The target is a ketosteroid isomerase-like protein from Streptosporangiales: MHPVITAFYRALQEADVEALVRLLHPEFEGRVAPGMPYGVGGVHRGPEDMLVNVWGVIARHYRTAPYAESCVAGPDGTFVVTGRYRGTAVATGRPYEAEFAHVLRLRDDRIVALHQYTDTAKWHEALAA

The starting design is a 76-residue minibinder: MMYIFFYKKGKLYPSDFEDTDKLFSIKIILRDEKGNKEFVDVNKLVKTEESIEKVAKEYSEKNPDKKILVYLKEVE

In silico complex, binder last:
Amino acid sequence: MHPVITAFYRALQEADVEALVRLLHPEFEGRVAPGMPYGVGGVHRGPEDMLVNVWGVIARHYRTAPYAESCVAGPDGTFVVTGRYRGTAVATGRPYEAEFAHVLRLRDDRIVALHQYTDTAKWHEALAA
Amino acid sequence: MMYIFFYKKGKLYPSDFEDTDKLFSIKIILRDEKGNKEFVDVNKLVKTEESIEKVAKEYSEKNPDKKILVYLKEVE
Repeated sequence: MHPVITAFYRALQEADVEALVRLLHPEFEGRVAPGMPYGVGGVHRGPEDMLVNVWGVIARHYRTAPYAESCVAGPDGTFVVTGRYRGTAVATGRPYEAEFAHVLRLRDDRIVALHQYTDTAKWHEALAA
Repeated sequence: MMYIFFYKKGKLYPSDFEDTDKLFSIKIILRDEKGNKEFVDVNKLVKTEESIEKVAKEYSEKNPDKKILVYLKEVE
């Protein structure tokens, strides 16, 4: 697996914000599954938008991390990573897993695009009392 | 627990920090117009929105040309 992608998943697992900031390209665009809770779905332009409005918001409500299981290299710096999030919802303490696919594009040894597909039903089910 | 905020116009965004008895370490992330980032460990513990905003205001005033992010991590 490409070293930048390995470092990216490690940074998410460790909540290493400094590493994430270094790994994201200044022109980064994140597209997050629209069915995600807390309004984090949709298009996020720039690494700061992704950090604050996606990962920061998720970290308020879940103790969770993505674990990569496979990576398929495509053309033009494109990679498809599949795996699952594992964790708990903070409000309920309920454990959950949600499968994901991340379409990543690399430029200048940084992540310039991320499109997340995930099993949003699992994210929602973890929140149910 | 951790929080990441924008600091702009004297306020944290999103505006969801609730004052607490838990202590957080605070770091300031400064971003210049070219996208270069500097991380500042403030070496201070905070637990109220007011105290977080006071720290962020200090760094914003010292760095008027930079964007400010605030990173909080709960201390065990």

The target's site is mostly helical. Val17, Val21, Leu51 and Val52 offer a hydrophobic surface, accompanied by the charged Glu18, Glu48 and Arg60. The binder meets it mainly with its strands, setting Ile4, Phe6 and Phe39 against the nonpolar residues. Every structure and every effect on binding described here is predicted by computation, not measured.

Each design makes substitutions in the template, meaning the best binder so far.

## Design 1

Binder Met2 rests on target Ala59, and binder Asp16 forms a salt bridge with target Arg60. What does p.Met2Gly/p.Asp16Glu do?

It comes out far behind the starting template in the prediction. Neither new residue keeps a steady contact, although binder Met1 settles on target Ala15, Trp55 and Ala59. Glycine has no side chain to pack, and glutamate may be too long for the bridge. Either could be responsible.

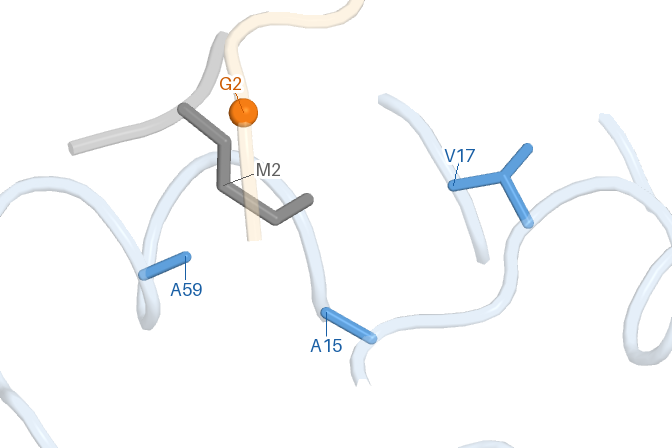
The p.Met2Gly substitution beside target Ala15, Val17 and Ala59, with the old side chain gray, the new one orange and target residues blue. These views use one predicted model apiece and draw its polar contacts as dashes; some don't hold up in repeat predictions, and the text doesn't count them.

## Design 2

Binder Tyr13 grazes target Val52, while Phe39 lies against target Glu18 and Val21. How does p.Tyr13Arg/p.Phe39Leu fare?

The prediction puts it about level, and the template stays. Arg13 remains peripheral, and Leu39 touches only Glu18. A salt bridge appears between binder Lys27 and target Glu18 as one between binder Lys37 and target Glu48 disappears, so gains may offset losses.

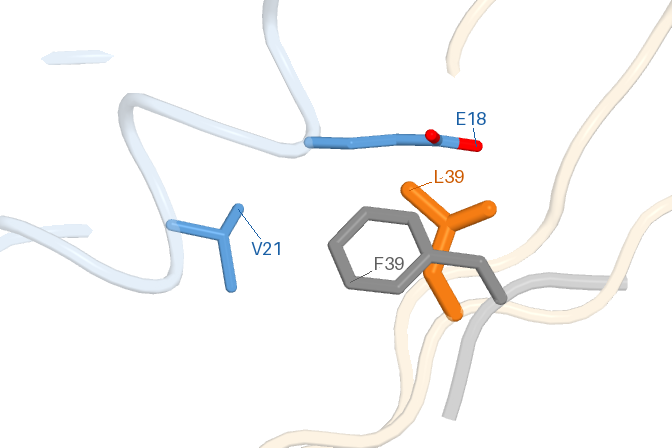
The p.Phe39Leu substitution beside target Glu18 and Val21.

## Design 3

Binder Ile4 contacts target Val17, Leu51 and Val52, Arg31 pairs with target Glu48, and Leu69 touches target Glu48 and Val52. What follows from p.Ile4Val/p.Arg31Lys/p.Leu69Lys?

This design falls far behind in the prediction. It cannot be placed reliably on the target, so its contacts are unknown. Shortening one hydrophobic side chain and charging another plausibly spoils the packing around Val52.

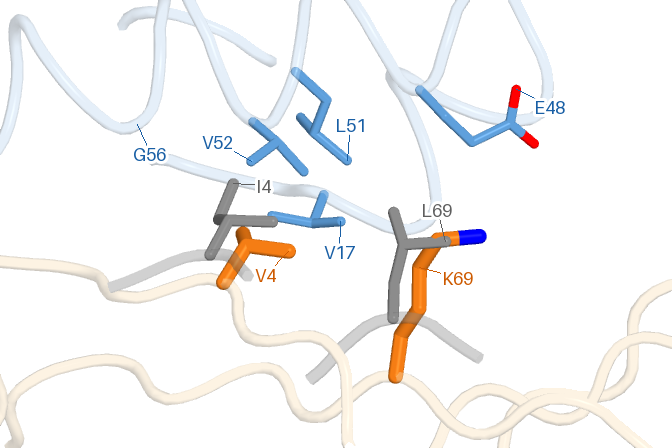
The p.Ile4Val/p.Leu69Lys substitutions with target Val17, Glu48, Leu51, Val52 and Gly56.

## Design 4

Binder Lys37 touches target Val21 and bridges to Glu48. Binder Tyr71 touches target Val17 and hydrogen-bonds to the Ala15 backbone. Where does p.Lys37Thr/p.Tyr71Asp land?

It comes out ahead in the prediction and becomes the template. Thr37 keeps Val21 and Asp71 keeps Val17, but both polar interactions go. Binder Met2 moves from target Ala59 to Ala15 and Trp55, and binder Met1 reaches target Arg63. The local contacts do not explain the gain, though this repacking might.

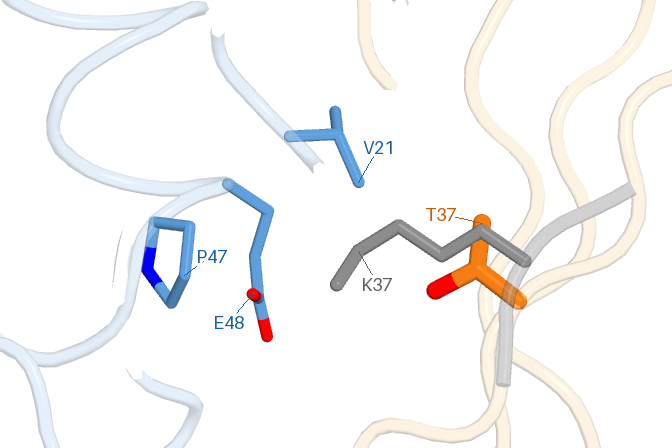
The p.Lys37Thr substitution near target Val21, Pro47 and Glu48.

## Design 5

Binder Phe5 leans on target Arg60. What is the effect of p.Phe5Gln?

The design comes out behind in the prediction. Gln5 only brushes target Val52, while binder Thr37 and Leu69 lose target Val21 and Val52, respectively. In this template, the ring probably helps seat the binder in a way that flexible, polar glutamine cannot.

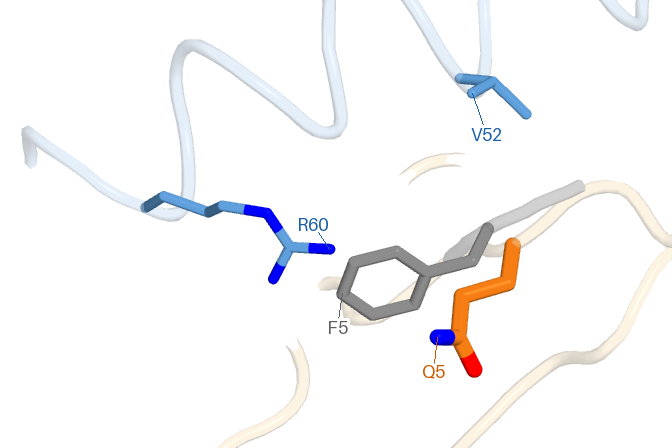
The p.Phe5Gln substitution with target Val52 and Arg60.

## Design 6

Binder Phe5 contacts target Arg60, Phe39 covers target Glu18, Val21 and Arg22, and Lys73 hydrogen-bonds to the backbone of target Ala15. What happens with p.Phe5Asn/p.Phe39Tyr/p.Lys73Gly?

The prediction leaves it far behind, with no dependable arrangement of the complex. Asn5 may repeat the cost of Gln5, and glycine may loosen its strand, but the three effects cannot be separated.

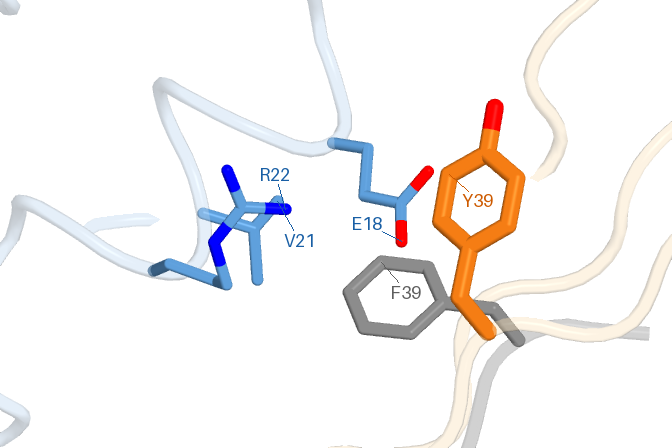
The p.Phe39Tyr substitution beside target Glu18, Val21 and Arg22.

## Design 7

Binder Phe6 sits against target Glu48 and Val52, Arg31 bridges to that same glutamate, and Lys34 skims target Pro26. How does p.Phe6Val/p.Arg31Glu/p.Lys34Arg compare?

It ends far behind in the prediction. Val6 loses Val52, Glu31 puts a negative charge beside Glu48, and Arg34 has no lasting contact. Charge repulsion and reduced hydrophobic cover probably both contribute.

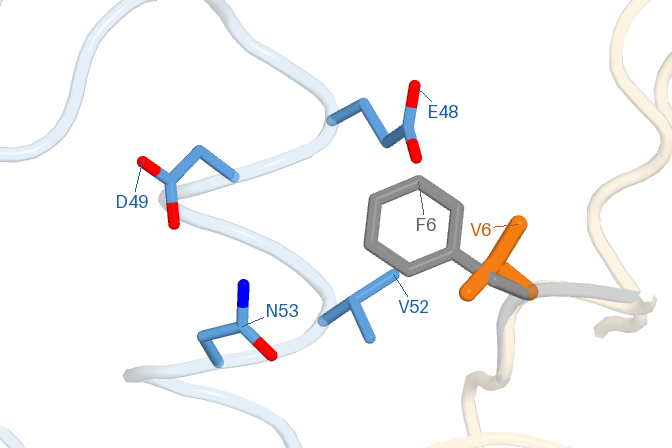
The p.Phe6Val substitution near target Glu48, Asp49, Val52 and Asn53.

## Design 8

Binder Arg31 meets target Glu48 through a salt bridge alone. What does p.Arg31Lys change?

This design comes out ahead in the prediction and is the new template. Lys31 keeps the bridge and also lies against Glu48. Binder Met2 gains target Leu51, and the binder's Ile4 backbone hydrogen-bonds to target Arg60. Lysine seems to supply the same charge with a better fit, suggesting that design 3 suffers from its other substitutions.

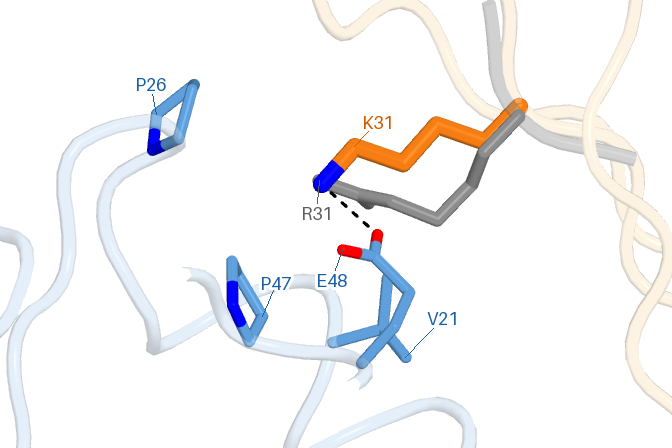
The p.Arg31Lys substitution with target Val21, Pro26, Pro47 and Glu48.

## Design 9

Binder Asp16 pairs with target Arg60, Lys34 has no steady partner, and Lys67 touches target Glu48. What comes of p.Asp16Val/p.Lys34Asn/p.Lys67Ser?

In the prediction it falls behind. None of the new residues holds a contact, and Arg60 also loses its interactions with binder Ile4 and Phe5. The aspartate may position Arg60 for the binder's first strand, a job that uncharged valine is ill suited to.

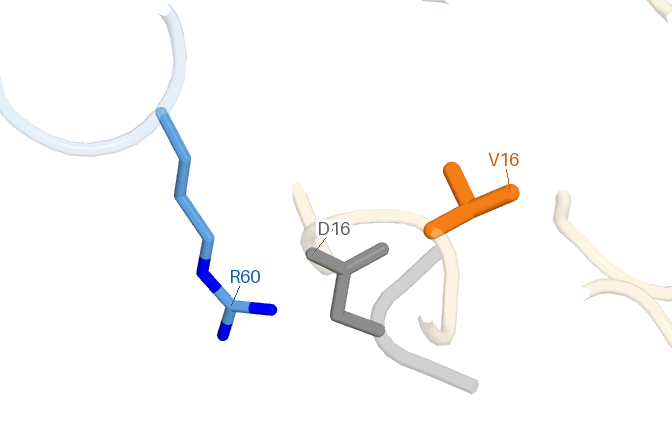
The p.Asp16Val substitution beside target Arg60.

## Design 10

Binder Met2 nestles among target Ala15, Val17, Leu51 and Trp55, Phe6 contacts target Glu48 and Val52, and Asp16 bridges to target Arg60. How does p.Met2Gln/p.Phe6Tyr/p.Asp16Val do?

It comes out far behind in the prediction. Gln2 makes a backbone hydrogen bond with target Ala59, and Tyr6 adds a hydrogen bond to the backbone of target Asp49. Val16 scarcely reaches Arg60, however, which again loses binder Ile4 and Phe5. That disruption may outweigh the new bonds.

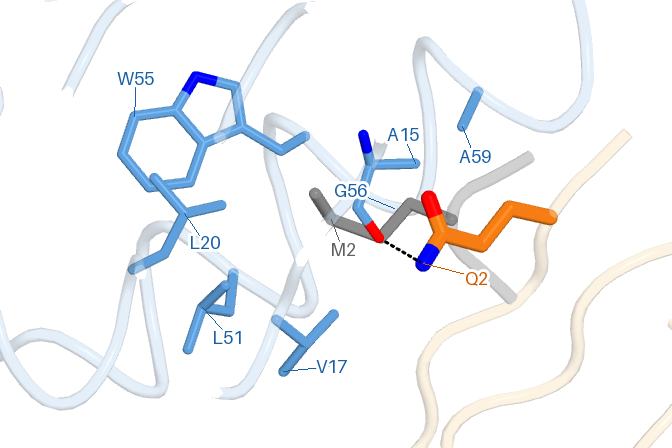
The p.Met2Gln substitution among target Ala15, Val17, Leu51, Trp55 and Ala59.

## Design 11

Binder Phe6 touches target Glu48 and Val52, Asp16 pairs with target Arg60, and Thr37 rests on target Val21. What about p.Phe6Tyr/p.Asp16Val/p.Thr37Tyr?

The prediction places it behind the template. Both tyrosines preserve the earlier packing, and Tyr37 adds a hydrogen bond to Glu48. Arg60 loses the salt bridge and its contacts with binder Tyr3 and Ile4. Val16 is again the likely liability, though it is not tested alone.

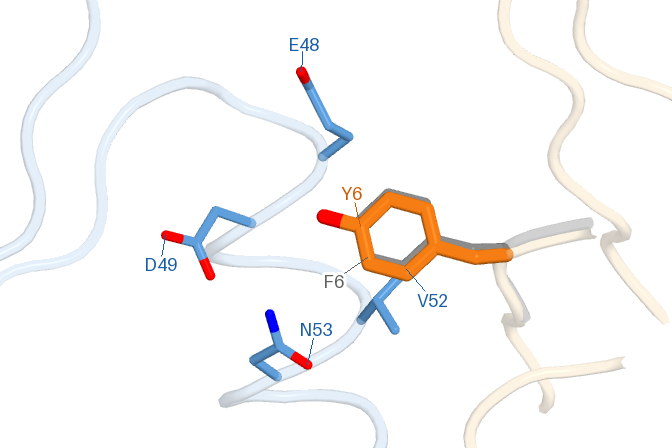
The p.Phe6Tyr substitution near target Glu48, Asp49, Val52 and Asn53.

## Design 12

Binder Met2 contacts target Ala15, Val17, Leu51 and Trp55, Thr37 touches target Val21, and Lys67 touches target Glu48. Where does p.Met2Gln/p.Thr37Tyr/p.Lys67Ser stand?

It comes out ahead in the prediction, and all three substitutions enter the template. Gln2 hydrogen-bonds to the Ala15 backbone and pairs, backbone to backbone, with target Ala59 and Arg60. Tyr37 spans Val21 and Glu48, hydrogen-bonding to the latter, while Ser67 has no steady contact. The added hydrogen bonds may explain the gain. Each substitution appears earlier in a losing design with binder Val16, which strengthens the case against that valine.

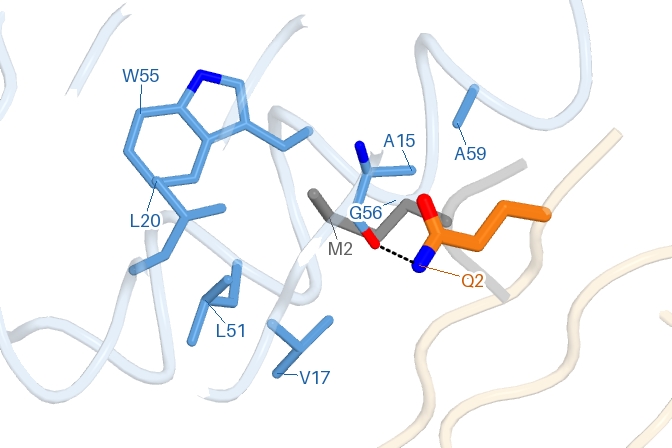
The p.Met2Gln substitution with target Ala15, Val17, Leu51, Trp55 and Ala59.

## Design 13

Binder Gln2 bonds to the target backbone at Ala15, Ala59 and Arg60, and binder Phe39 covers target Glu18 and Val21. What results from p.Gln2Met/p.Phe39Glu?

The design drops far behind in the prediction. Met2 trades the hydrogen bonds for packing against target Ala15, Val17, Leu20 and Trp55. Glu39 bridges to target Arg22, but loses Val21 and sits near the like-charged Glu18. Both the lost bonds and the repulsion could matter.

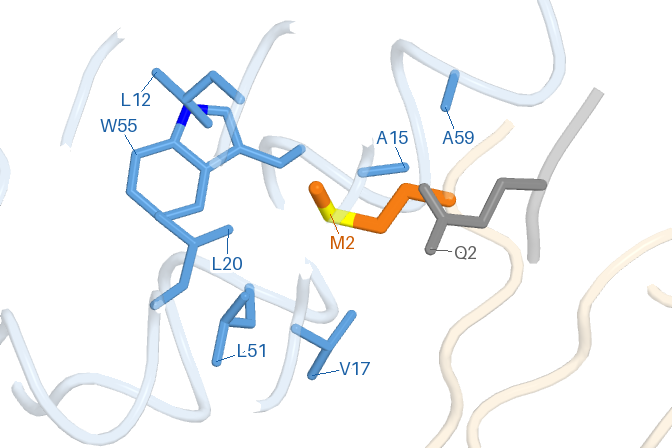
The p.Gln2Met substitution among target Ala15, Val17, Leu20, Trp55 and Ala59.

## Design 14

Binder Ile4 fits against target Val17, Leu51, Val52 and Gly56, Phe39 against target Glu18 and Val21, and Lys73 against target Ala15. How does p.Ile4Phe/p.Phe39Asn/p.Lys73Tyr turn out?

It is far behind in the prediction, and its placement is too uncertain to read contacts from. Phenylalanine may be too bulky at position 4, and asparagine may cover Val21 poorly.

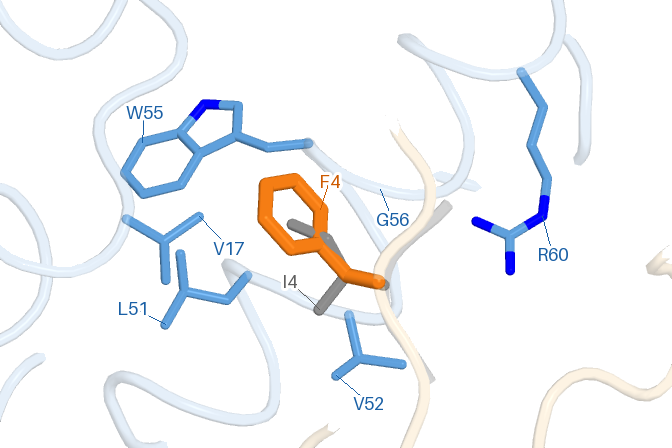
The p.Ile4Phe substitution among target Val17, Leu51, Val52, Trp55, Gly56 and Arg60.

## Design 15

Binder Lys31 and Glu74 form salt bridges with target Glu48 and Arg63, respectively. What does p.Lys31Met/p.Glu74Asp do?

The prediction puts it far behind. Asp74 keeps its bridge, whereas Met31 touches Glu48 without pairing charges. Binder Ile29 also loses target Val17. The missing positive charge at position 31 is the likeliest cause, in keeping with design 7.

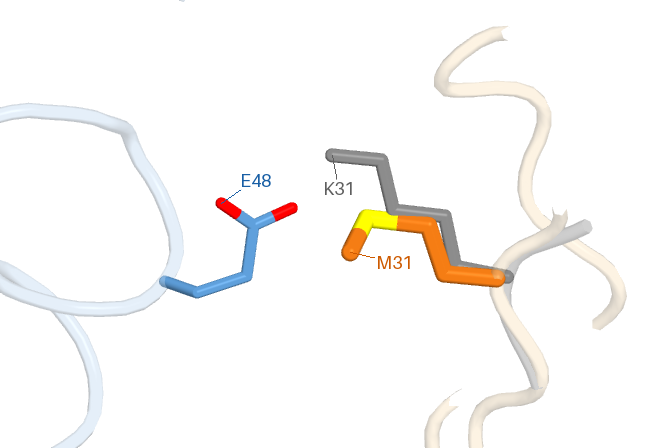
The p.Lys31Met substitution beside target Glu48.

## Design 16

Binder Phe39 contacts target Glu18 and Val21, while Lys73 touches target Ala15 and hydrogen-bonds to its backbone. How does p.Phe39His/p.Lys73Leu compare?

It comes out roughly even in the prediction, so the template is unchanged. His39 keeps both contacts, and Leu73 only grazes Ala15. Another flat ring can apparently serve at position 39, and the Lys73 bond seems dispensable here.

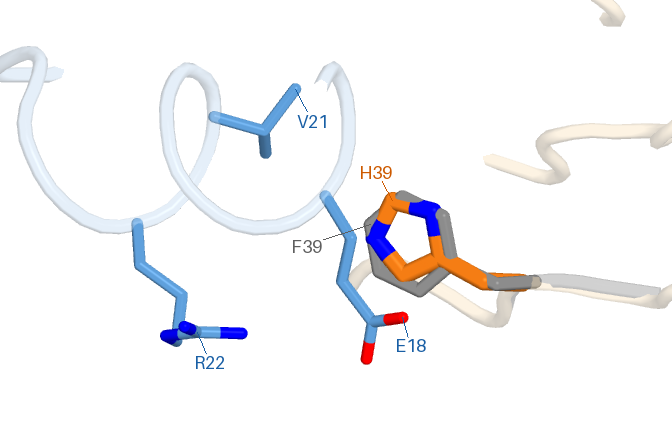
The p.Phe39His substitution near target Glu18, Val21 and Arg22.

## Design 17

Binder Ile4 touches target Val17, Leu51, Val52 and Gly56, and its backbone bonds to target Arg60. Binder Asp71 also touches Val17. What follows from p.Ile4Val/p.Asp71Ser?

This pair comes out behind in the prediction. Val4 loses Val17 and the Arg60 bond, and Ser71 hardly reaches Val17. Shortening both side chains probably leaves that target valine poorly covered.

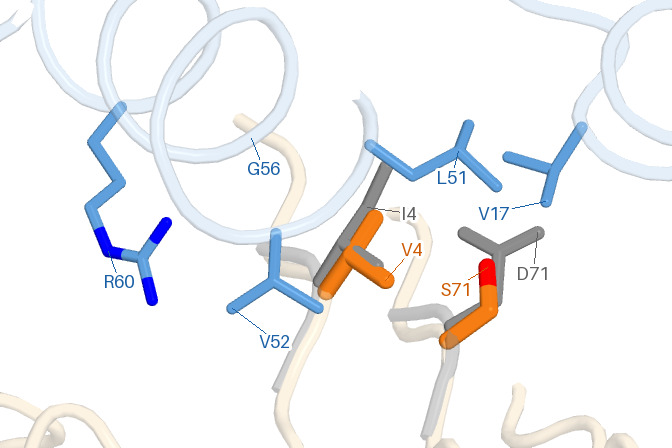
The p.Ile4Val/p.Asp71Ser substitutions with target Val17, Leu51, Val52, Gly56 and Arg60.

## Design 18

Binder Phe5 now only brushes target Val52 and Arg60, while Phe39 lies on target Glu18 and Val21. Where does p.Phe5Leu/p.Phe39Ser land?

It finishes behind in the prediction. Leu5 is similarly peripheral, and Ser39 hydrogen-bonds to Glu18 but gives up Val21. Binder Gln2 and Ile4 lose their backbone bonds to Arg60. The new polar contact seems too little to repay these losses.

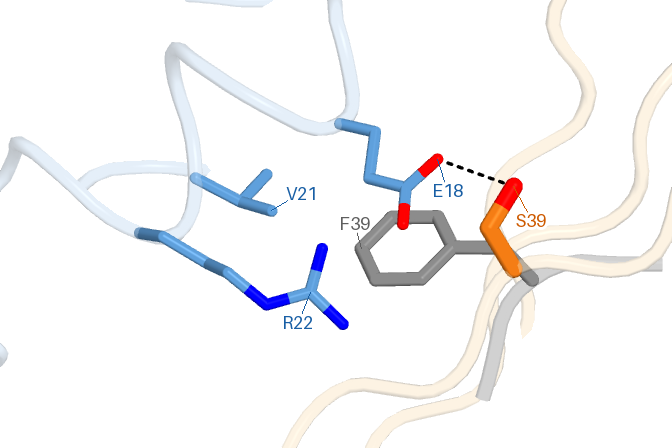
The p.Phe39Ser substitution beside target Glu18, Val21 and Arg22.

## The final design and what the target wants

The best overall is design 12, which comes out far ahead of the start in the prediction and has a confidently modelled interface. It carries p.Met2Gln/p.Arg31Lys/p.Lys37Tyr/p.Lys67Ser/p.Tyr71Asp, accumulated through designs 4, 8 and 12.

Its sequence is: MQYIFFYKKGKLYPSDFEDTDKLFSIKIILKDEKGNYEFVDVNKLVKTEESIEKVAKEYSEKNPDKSILVDLKEVE

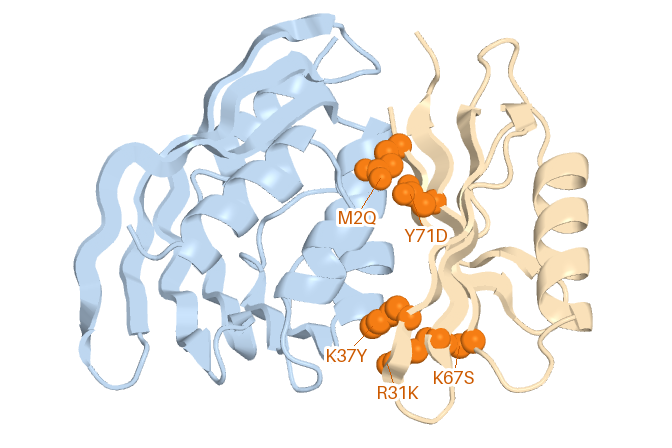
The whole final complex, with the target pale blue, the binder pale orange and side chains that differ from the start as orange spheres.

The predictions favor a binder that covers the target's hydrophobic surface with side chains of suitable size. Isoleucine at position 4 reaches target Val17, Leu51, Val52 and Gly56, and an aromatic ring at 6 spans target Glu48 and Val52. Phenylalanine at 39 covers target Glu18 and Val21, with histidine or leucine apparently tolerated.

Around that surface, they favor matched charges and hydrogen bonds. Target Glu48 is best served by lysine at binder position 31, and target Arg60 by aspartate at 16. Glutamine at 2, bonding to the target backbone, and tyrosine at 37, linking target Val21 and Glu48, are favored as part of a combination.

The predictions argue against glutamine at binder position 5, replacing binder Asp16, removing the positive charge at 31, or placing acids at 31 or 39 beside the target's glutamates. They also disfavor designs with a smaller or bulkier residue at 4 or a small polar one at 39. Only p.Phe5Gln and p.Arg31Lys are tested alone, so the other preferences are inferred from combined substitutions and their modelled contacts.